# Nanobody mutations at the interface with ketosteroid isomerase

A tryptophan on a helix was the most distinctive residue of this site on bacterial ketosteroid isomerase, which also took in several strands and a methionine-bearing loop. All structures and effects were computed rather than measured, with each outcome resting on a model's assessment of the predicted interface.

Target: MNTLDIANKLVDLCKQGKNDEAKALYASDAVSVEAITMPGAEQETRGLAAIKAKGEWWRANHEIHSASVTGPWPHGNRFVVGFQYDVTNKPSGRRMKMDEVGLFTIQDGKIVREEYFYAGGA

Starting nanobody: EVQLVESGGGLVQPGGSLRLSCAASGFTFSTKDIIGWVRRAPGKGEELVARILLKNGATSYADSVKGRFTISADISKNTAYLQMNSLRVEDTAVYYCAKGPFKFGYSIHFFDYWGQGTLVTVSS

Co-folded model of the target and the binder:
């Protein structure tokens, strides 16, 4: 699959809430990068297993009321996708809206890197 | 059960100071935690104003409060603090304490436990 094919598949699976199926598009050694760093803390989540664990933890702690996916916007071996969520944090009952953008890098027909950016900074 | 409880909010004049506290109950803060203070002003979104990584005490601040606010934590008292100095009218907001595991991320999106908030009003 080329970059655009992967981008369209990712967006389609995410629109359907098929997060586990979407991870089949990833290389086993993929890395996930969050926009924010802390001194003495790791910036990257390395490996698909760790990326899955991060997502599972987040979904276990949140109830999703609505979600939308915008894009993709392809360029070369990369593409951008927008994600919007209306969620409740389960432990606290706190309702929040999230607006983020992911930049995805493709190598050898697989996602090898994802980088997240948050609306309005963070 | 598991709770974060904020206290110390109130009414203060511009230029004044307040100290917010965040007490954990039903669990203990650990070196694997990030604790943050988030504020929501009327009609505005949420702003993460301060973070502390309990592993090493490292801190990070929003530009809007840097130099005026200081986050700290005392794991032995299971409590975090936000010292707010040189307060301005635009600091008026509900202030929430939150925590999450630093392993997954450092943004507001990775906080799993939140307090109910304490109101800070800065007014002449």
């Amino acid at each position: 699959m080329n970059t655009l094919d992967i981008a369209n598949k990712l967006v389609d699976l995410c629109k359907q809430g098929k997060n586990d199926e979407a991870k089949a598009l990833y290389a086993s050694d993929a890395v996930s990068v969050e926009a924010i760093t802390m001194p003495g803390a790791e910036q990257e989540t390395r490996g698909l297993a760790a990326i899955k664990a991060k997502g599972e933890w987040w979904r276990a702690n949140h109830e999703i009321h609505s979600a939308s996916v915008t894009g993709p916007w392809p360029h070369g071996n990369r593409f951008v996708v927008g994600f919007q969520y209306d969620v409740t944090n389960k432990p606290s009952g706190r309702r929040m809206k999230m607006d983020e953008v992911g930049l995805f890098t493709i190598q050898d027909g697989k996602i090898v890197r994802e980088e997240y950016f948050y609306a309005g900074g963070a | 059960e598991v709770q974060l409880v904020e206290s110390g909010g109130g009414l203060v004049q511009p230029g004044g100071s307040l100290r917010l506290s965040c007490a954990a109950s039903g669990f203990t803060f650990s070196t694997k935690d990030i604790i943050g203070w988030v504020r929501r002003a009327p009609g505005k979104g949420e702003e993460l104003v301060a973070r502390i990584l309990l592993k090493n005490g490292a801190t990070s601040y929003a530009d809007s409060v840097k130099g005026r606010f200081t986050i700290s934590a005392d794991i032995s008292k299971n409590t975090a603090y936000l010292q707010m100095n040189s307060l301005r009218v635009e600091d008026t907001a509900v202030y929430y304490c939150a925590k999450g595991p630093f392993k997954f991320g450092y943004s507001i999106h990775f906080f799993d436990y939140w307090g109910q908030g304490t109101l800070v009003t800065v007014s002449s």

Numbering was sequential along each chain and followed no antibody scheme. All mutations were in the binder. Each mutant was built from and compared with the reference, the best design so far, initially the starting nanobody.

Mutant 1. The mutations were L to I at position 53 in CDR2 and, in CDR3, F to Y at 104 and S to Y at 107. L53 had touched target A41, F104 target K54 and W57, and S107 target Y118. Under these mutations, predicted affinity held steady, and the reference stayed. I53 had no steady contact, Y104 kept the helix contacts, and Y107 added target I36, so small gains and losses may have cancelled.

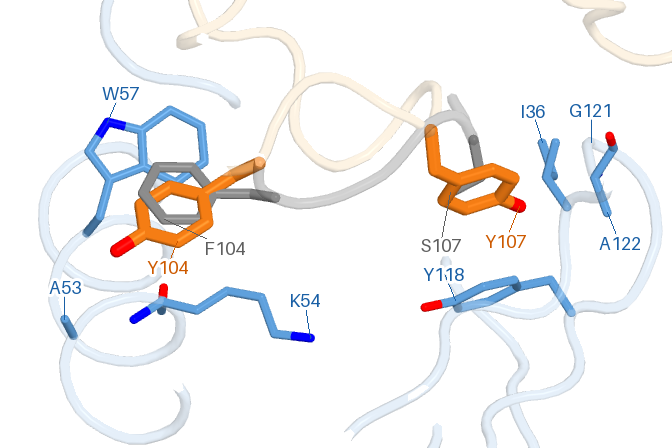
S to Y at 107 and F to Y at 104, with old side chains gray, new ones orange, and target residues including I36, W57 and Y118 blue. Dashes in these pictures mark polar contacts in a single prediction; the description keeps to bonds found in a majority of the models.

Mutant 2. CDR3 received H to A at position 109 and F to Y at 110. H109 had contacted target M98 and Y118, with a backbone hydrogen bond to W58, while F110 lay against target E34, K54 and W57. Modelled binding remained comparable, and neither mutation was kept. A109 preserved the histidine's contacts, suggesting that the imidazole was dispensable. Y110 exchanged target E34 for W58.

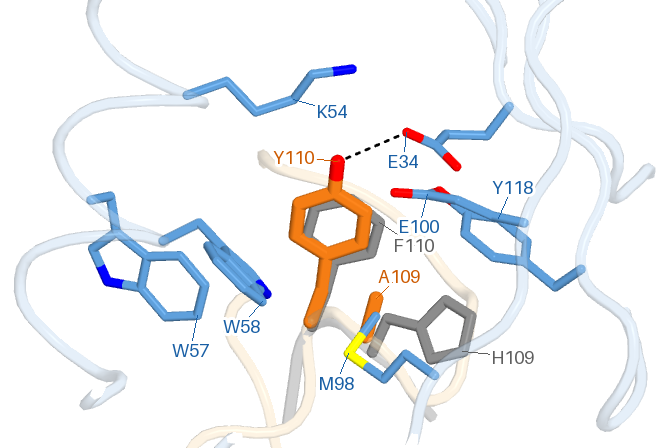
F to Y at 110 and H to A at 109, with target W57, W58 and M98.

Mutant 3. P to W at position 101 accompanied F to G at 110. Both original CDR3 residues had rested on target W57. For this binder, predicted association was disfavored relative to the reference, which was retained. No reliable pose emerged. Removing the phenyl ring, crowding the helix with an indole, or both could have disturbed packing around W57.

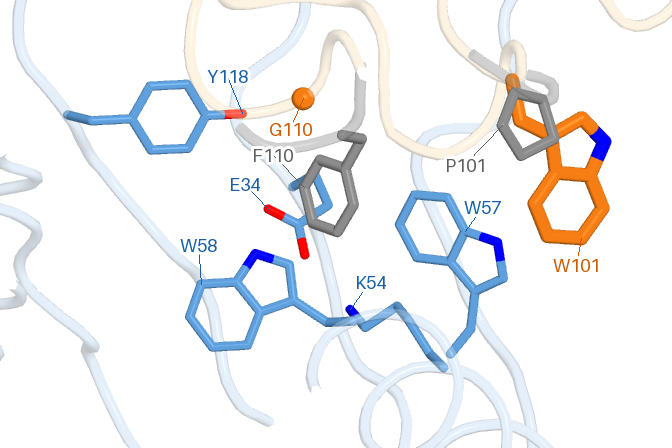
F to G at 110 and P to W at 101, with target E34, K54 and W57.

Mutant 4. This mutant combined L to Y at position 53, F to M at 110 and F to K at 111. L53 had met target A41, F110 had covered the helix, and F111 had grazed target N89. The net prediction was much poorer binding, and the mutant was dropped. Its placement was uncertain, but replacing adjacent aromatic rings with flexible chains, one charged, may have unsettled CDR3.

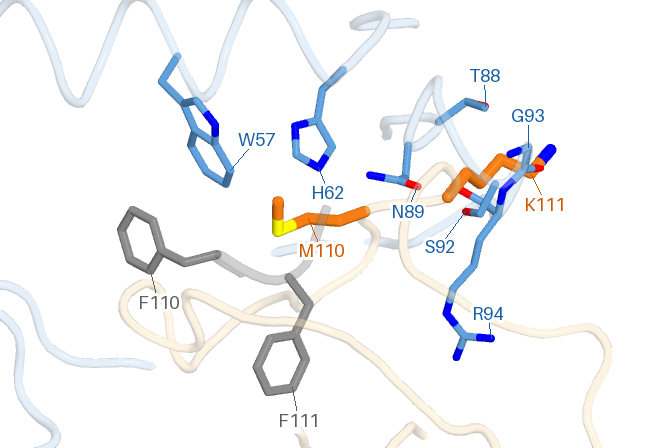
F to M at 110 and F to K at 111, overlaid on the reference pose near target W57 and N89.

Mutant 5. P to S at position 101 was paired with H to Q at 109. The proline had contacted target W57, and the histidine target W58, M98 and Y118. Under this pair, predicted affinity went down, and the reference stood. New contacts could not be assigned with confidence. Losing proline's backbone restraint was one possible cause.

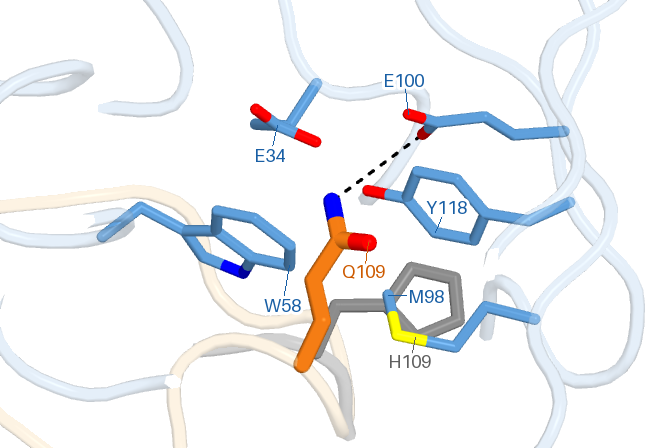
H to Q at 109, with target W58, M98 and Y118.

Mutant 6. The mutations were T to S at position 59 in CDR2 and Y to N at 106 in CDR3. T59 had brushed target M38 and P39. Y106 had lain along target loop residues I36, T37, M38, A41 and E42, hydrogen bonding to the E42 backbone. Predicted binding improved, and this mutant became the reference. N106 bonded to the target I36 backbone and packed against M38, S59 only skimmed M38, and binder A58 lost target P39. The small amide may have suited the loop's exposed backbone, although its effect was not isolated.

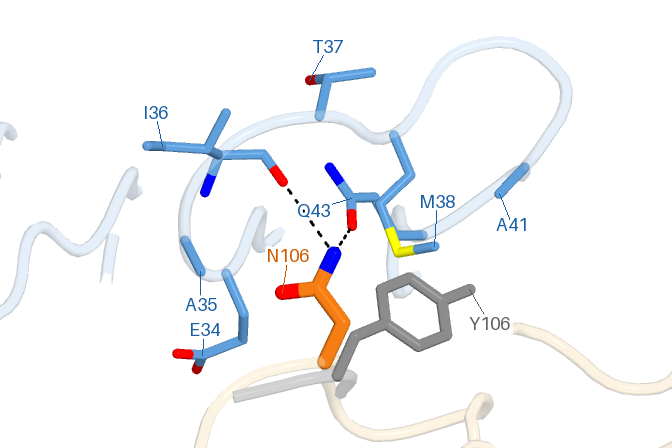
Y to N at 106, with target I36, T37 and M38.

Mutant 7. I to M at position 52 and N to Y at 56, both in CDR2, joined H to Y at 109. I52 had grazed target M38, N56 had bonded to the target G40 backbone, and H109 had touched target M98 and Y118. Computed association was on par with the reference, which stayed. Y109 added packing with target M96 and A122 and hydrogen bonds with W58 and K97. Loss of the G40 bond, and of binder L53 packing on target A41, may have offset this.

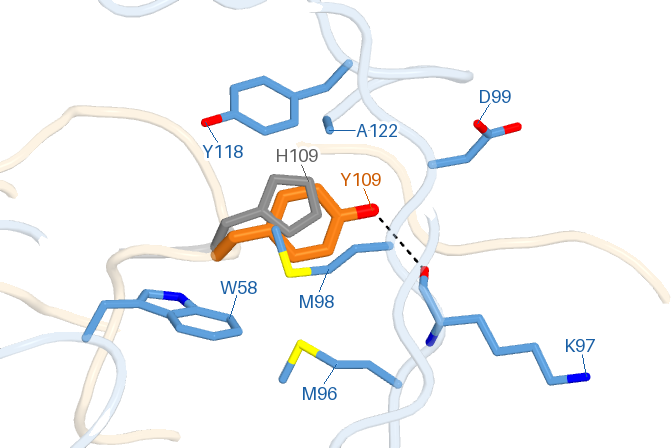
H to Y at 109, with target W58, M96, K97 and M98.

Mutant 8. F to L at position 104 came with N to Y at 106. F104 had leaned on target K54 and W57, and N106 had engaged target I36 and M38. The overall result was far poorer predicted binding, and the reference was unchanged. No dependable pose was available to explain it. Tyrosine had occupied position 106 in the starting nanobody, so the combination may have been at fault.

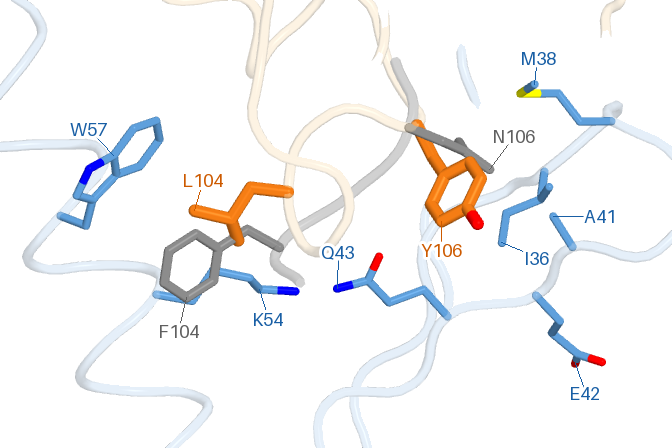
N to Y at 106 and F to L at 104, with target I36, M38, K54 and W57.

Mutant 9. CDR3 took G to P at position 105 and F to Y at 110. G105 had lightly touched target E34, and F110 had packed against target E34, K54 and W58. Under these mutations, expected affinity fell, and both were discarded. The binding geometry was unresolved. Since Y110 had been tolerated in mutant 2, proline may have restricted a turn that glycine allowed.

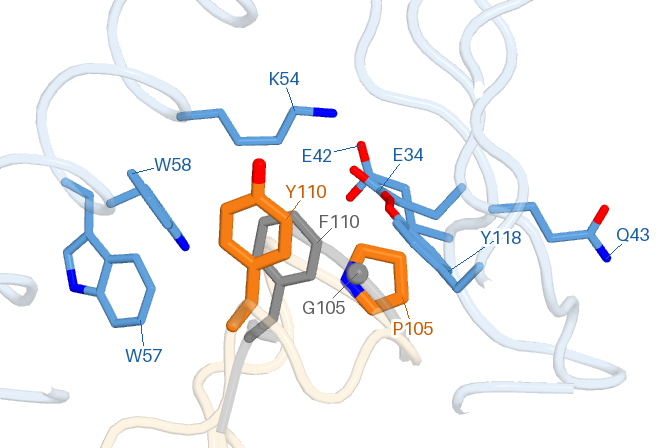
F to Y at 110 and G to P at 105, with target E34, K54 and W58.

Mutant 10. The CDR3 mutations were F to G at position 102, N to Y at 106 and H to Q at 109. F102 had contacted target A41 and Q43, N106 target I36 and M38, and H109 target M98 and Y118. Modelled binding improved, making this the new reference. G102 made no steady contact, while Y106 again spanned the target loop and bonded to the E42 backbone. Q109 kept target M98 and hydrogen bonded to W58, which binder F110 no longer touched. Y106 and Q109 had each appeared in a poorer mutant, so their value probably depended on neighboring residues.

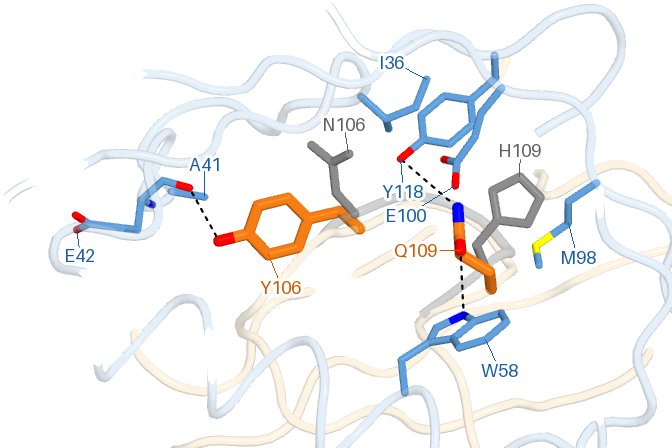
N to Y at 106 and H to Q at 109, with target I36, E42, W58 and M98.

Mutant 11. This mutant carried L to W at position 53, F to W at 104 and Y to M at 113. Binder L53 had touched target A41, F104 had met target A53, K54 and W57, and Y113 had lacked a steady partner. Predicted association was disfavored relative to the reference, which was kept. Both tryptophans retained the earlier contacts, and M113 stayed unengaged. Binder Q109 and F110 gained packing on target W58, while Y106 lost target A41. These shifts did not clearly explain the decline.

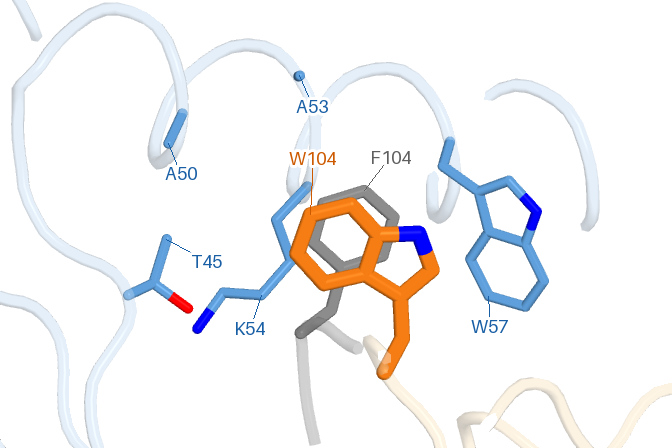
F to W at 104, with target A53, K54 and W57.

Mutant 12. Consecutive CDR3 residues changed: I to P at position 108, Q to G at 109 and F to Y at 110. I108 had shared a backbone hydrogen bond with target A122, Q109 had engaged target W58 and M98, and F110 target E34, K54 and W57. In sum, predicted binding was much poorer, and the reference remained. No trustworthy pose was obtained. Proline cannot donate a backbone hydrogen bond and glycine has no side chain to pack, so either may have contributed.

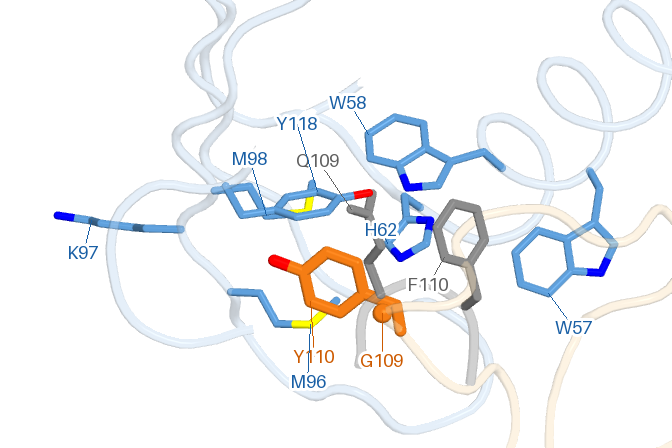
F to Y at 110 and Q to G at 109, overlaid on the reference pose near target W57, W58 and M98.

Mutant 13. S to F at position 59 accompanied Y to P at 106. S59 had skimmed target M38 and P39, while Y106 had covered target I36, T37, M38 and A41 and bonded to E42. Under this pair, computed affinity held steady, and neither mutation was adopted. F59 only grazed target M38, and P106 kept I36 and M38. Those hydrophobic contacts may have mattered more than the E42 bond.

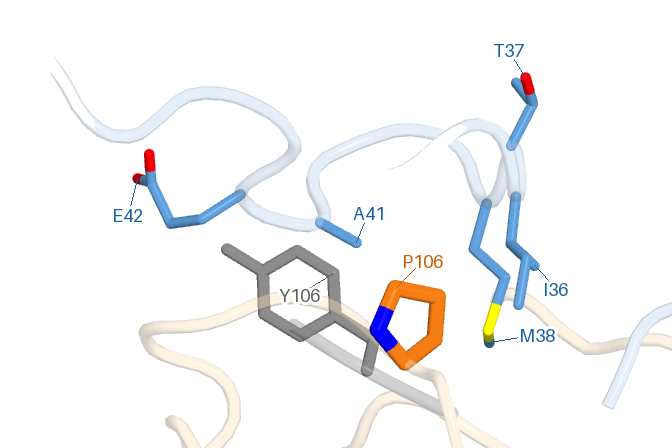
Y to P at 106, with target I36, M38 and E42.

Mutant 14. The mutations were P to S at position 101, S to Y at 107 and F to Y at 110. P101 had rested on target W57, S107 had brushed target I36, Y118 and A122, and F110 had met target E34, K54 and W57. Predicted binding deteriorated sharply, and the reference stood. S101 lost its contact, and Y110 touched only target W57 and W58. Y107 packed against target E34 and I36 and bonded to the A35 and I36 backbone. Binder R51 and Q109 also gained hydrogen bonds, but Y106 lost target M38 and Q109 its bond to W58, suggesting that CDR3 had shifted unfavorably.

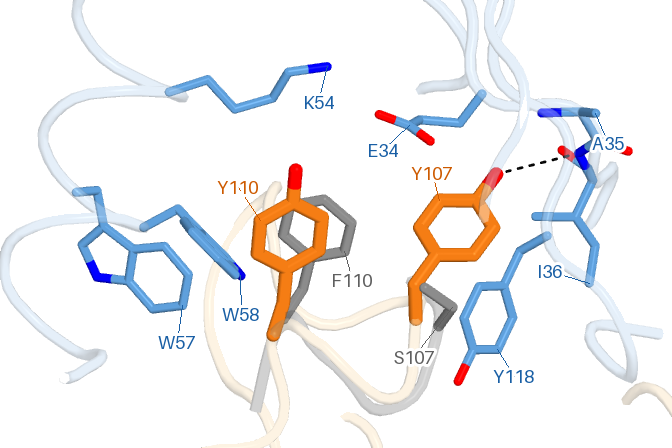
F to Y at 110 and S to Y at 107, with target E34, I36, W57 and W58.

Mutant 15. S to T at position 59 joined G to A at 102 and F to L at 104. S59 had grazed target M38 and P39, G102 had lacked a steady contact, and F104 had touched target A53, K54 and W57. For this binder, predicted association was favored over the reference, which it replaced. T59 made the same light contacts, A102 brushed target Q43, and L104 packed on target W57 with a backbone hydrogen bond to K54. Binder R40, Y106 and W114 gained packing on target R94, Q43 and P91, respectively. Binder P101 and D112 left W57, and the E42 bond disappeared. Given mutant 8, leucine probably suited the helix only in certain CDR3 settings.

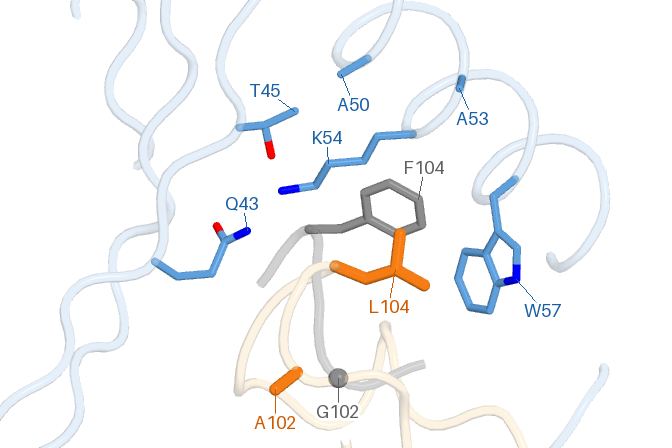
F to L at 104 and G to A at 102, with target Q43, K54 and W57.

Mutant 16. G to S at position 105 was paired with F to Q at 110. G105 had lightly met target E34 and Q43, and F110 had nestled among target E34, K54, W57 and W58. The net prediction was far poorer binding, and neither mutation was kept. The complex could not be modelled confidently. A polar amide probably replaced the ring poorly beside the tryptophans, although serine may also have strained the loop.

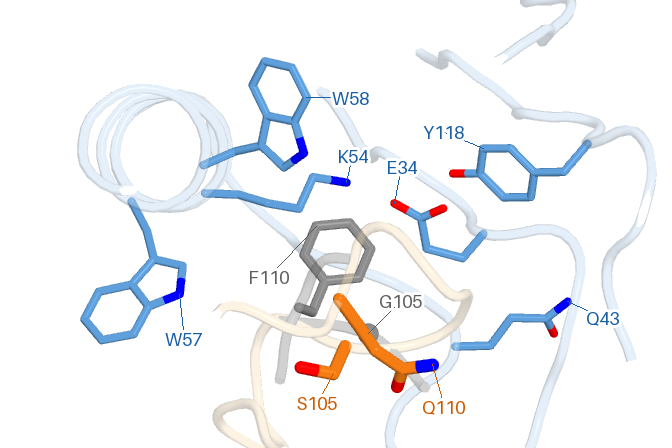
F to Q at 110 and G to S at 105, with target E34, K54, W57 and W58.

Mutant 15 was the best design overall and ranked far above the start in predicted binding, with a moderately confident interface. Its net mutations were F to A at position 102, F to L at 104 and H to Q at 109.

Final nanobody: EVQLVESGGGLVQPGGSLRLSCAASGFTFSTKDIIGWVRRAPGKGEELVARILLKNGATSYADSVKGRFTISADISKNTAYLQMNSLRVEDTAVYYCAKGPAKLGYSIQFFDYWGQGTLVTVSS

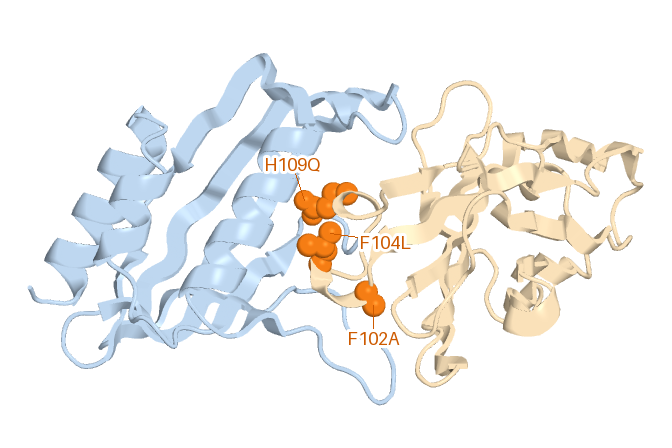
The whole final complex, with the target pale blue, the binder pale orange, and side chains differing from the start as orange spheres.

The predictions favored hydrophobic CDR3 side chains against target W57 and W58. Phenylalanine was the best supported choice at binder position 110: every mutant replacing it declined except one with tyrosine, although none changed it alone. Position 104 accommodated phenylalanine, tyrosine or, depending on its neighbors, leucine. That leucine fared best alongside a small residue at 102 and glutamine at 109, an otherwise fairly tolerant position where the amide could hydrogen bond to target W58. At 106, tyrosine, asparagine and proline all served, each reaching target I36 and M38.

Around this core, the best model placed binder I34, R51, L53 and S60 against target M38. Framework E46 formed a salt bridge with target R94, and framework W114 packed on target P91 and S92, though neither was varied. The predictions favored keeping P101 and G105, and avoiding small or polar residues at 110, bulky aromatics at 53, proline at 108 and lysine at 111. Each of these preferences was inferred from combined mutations.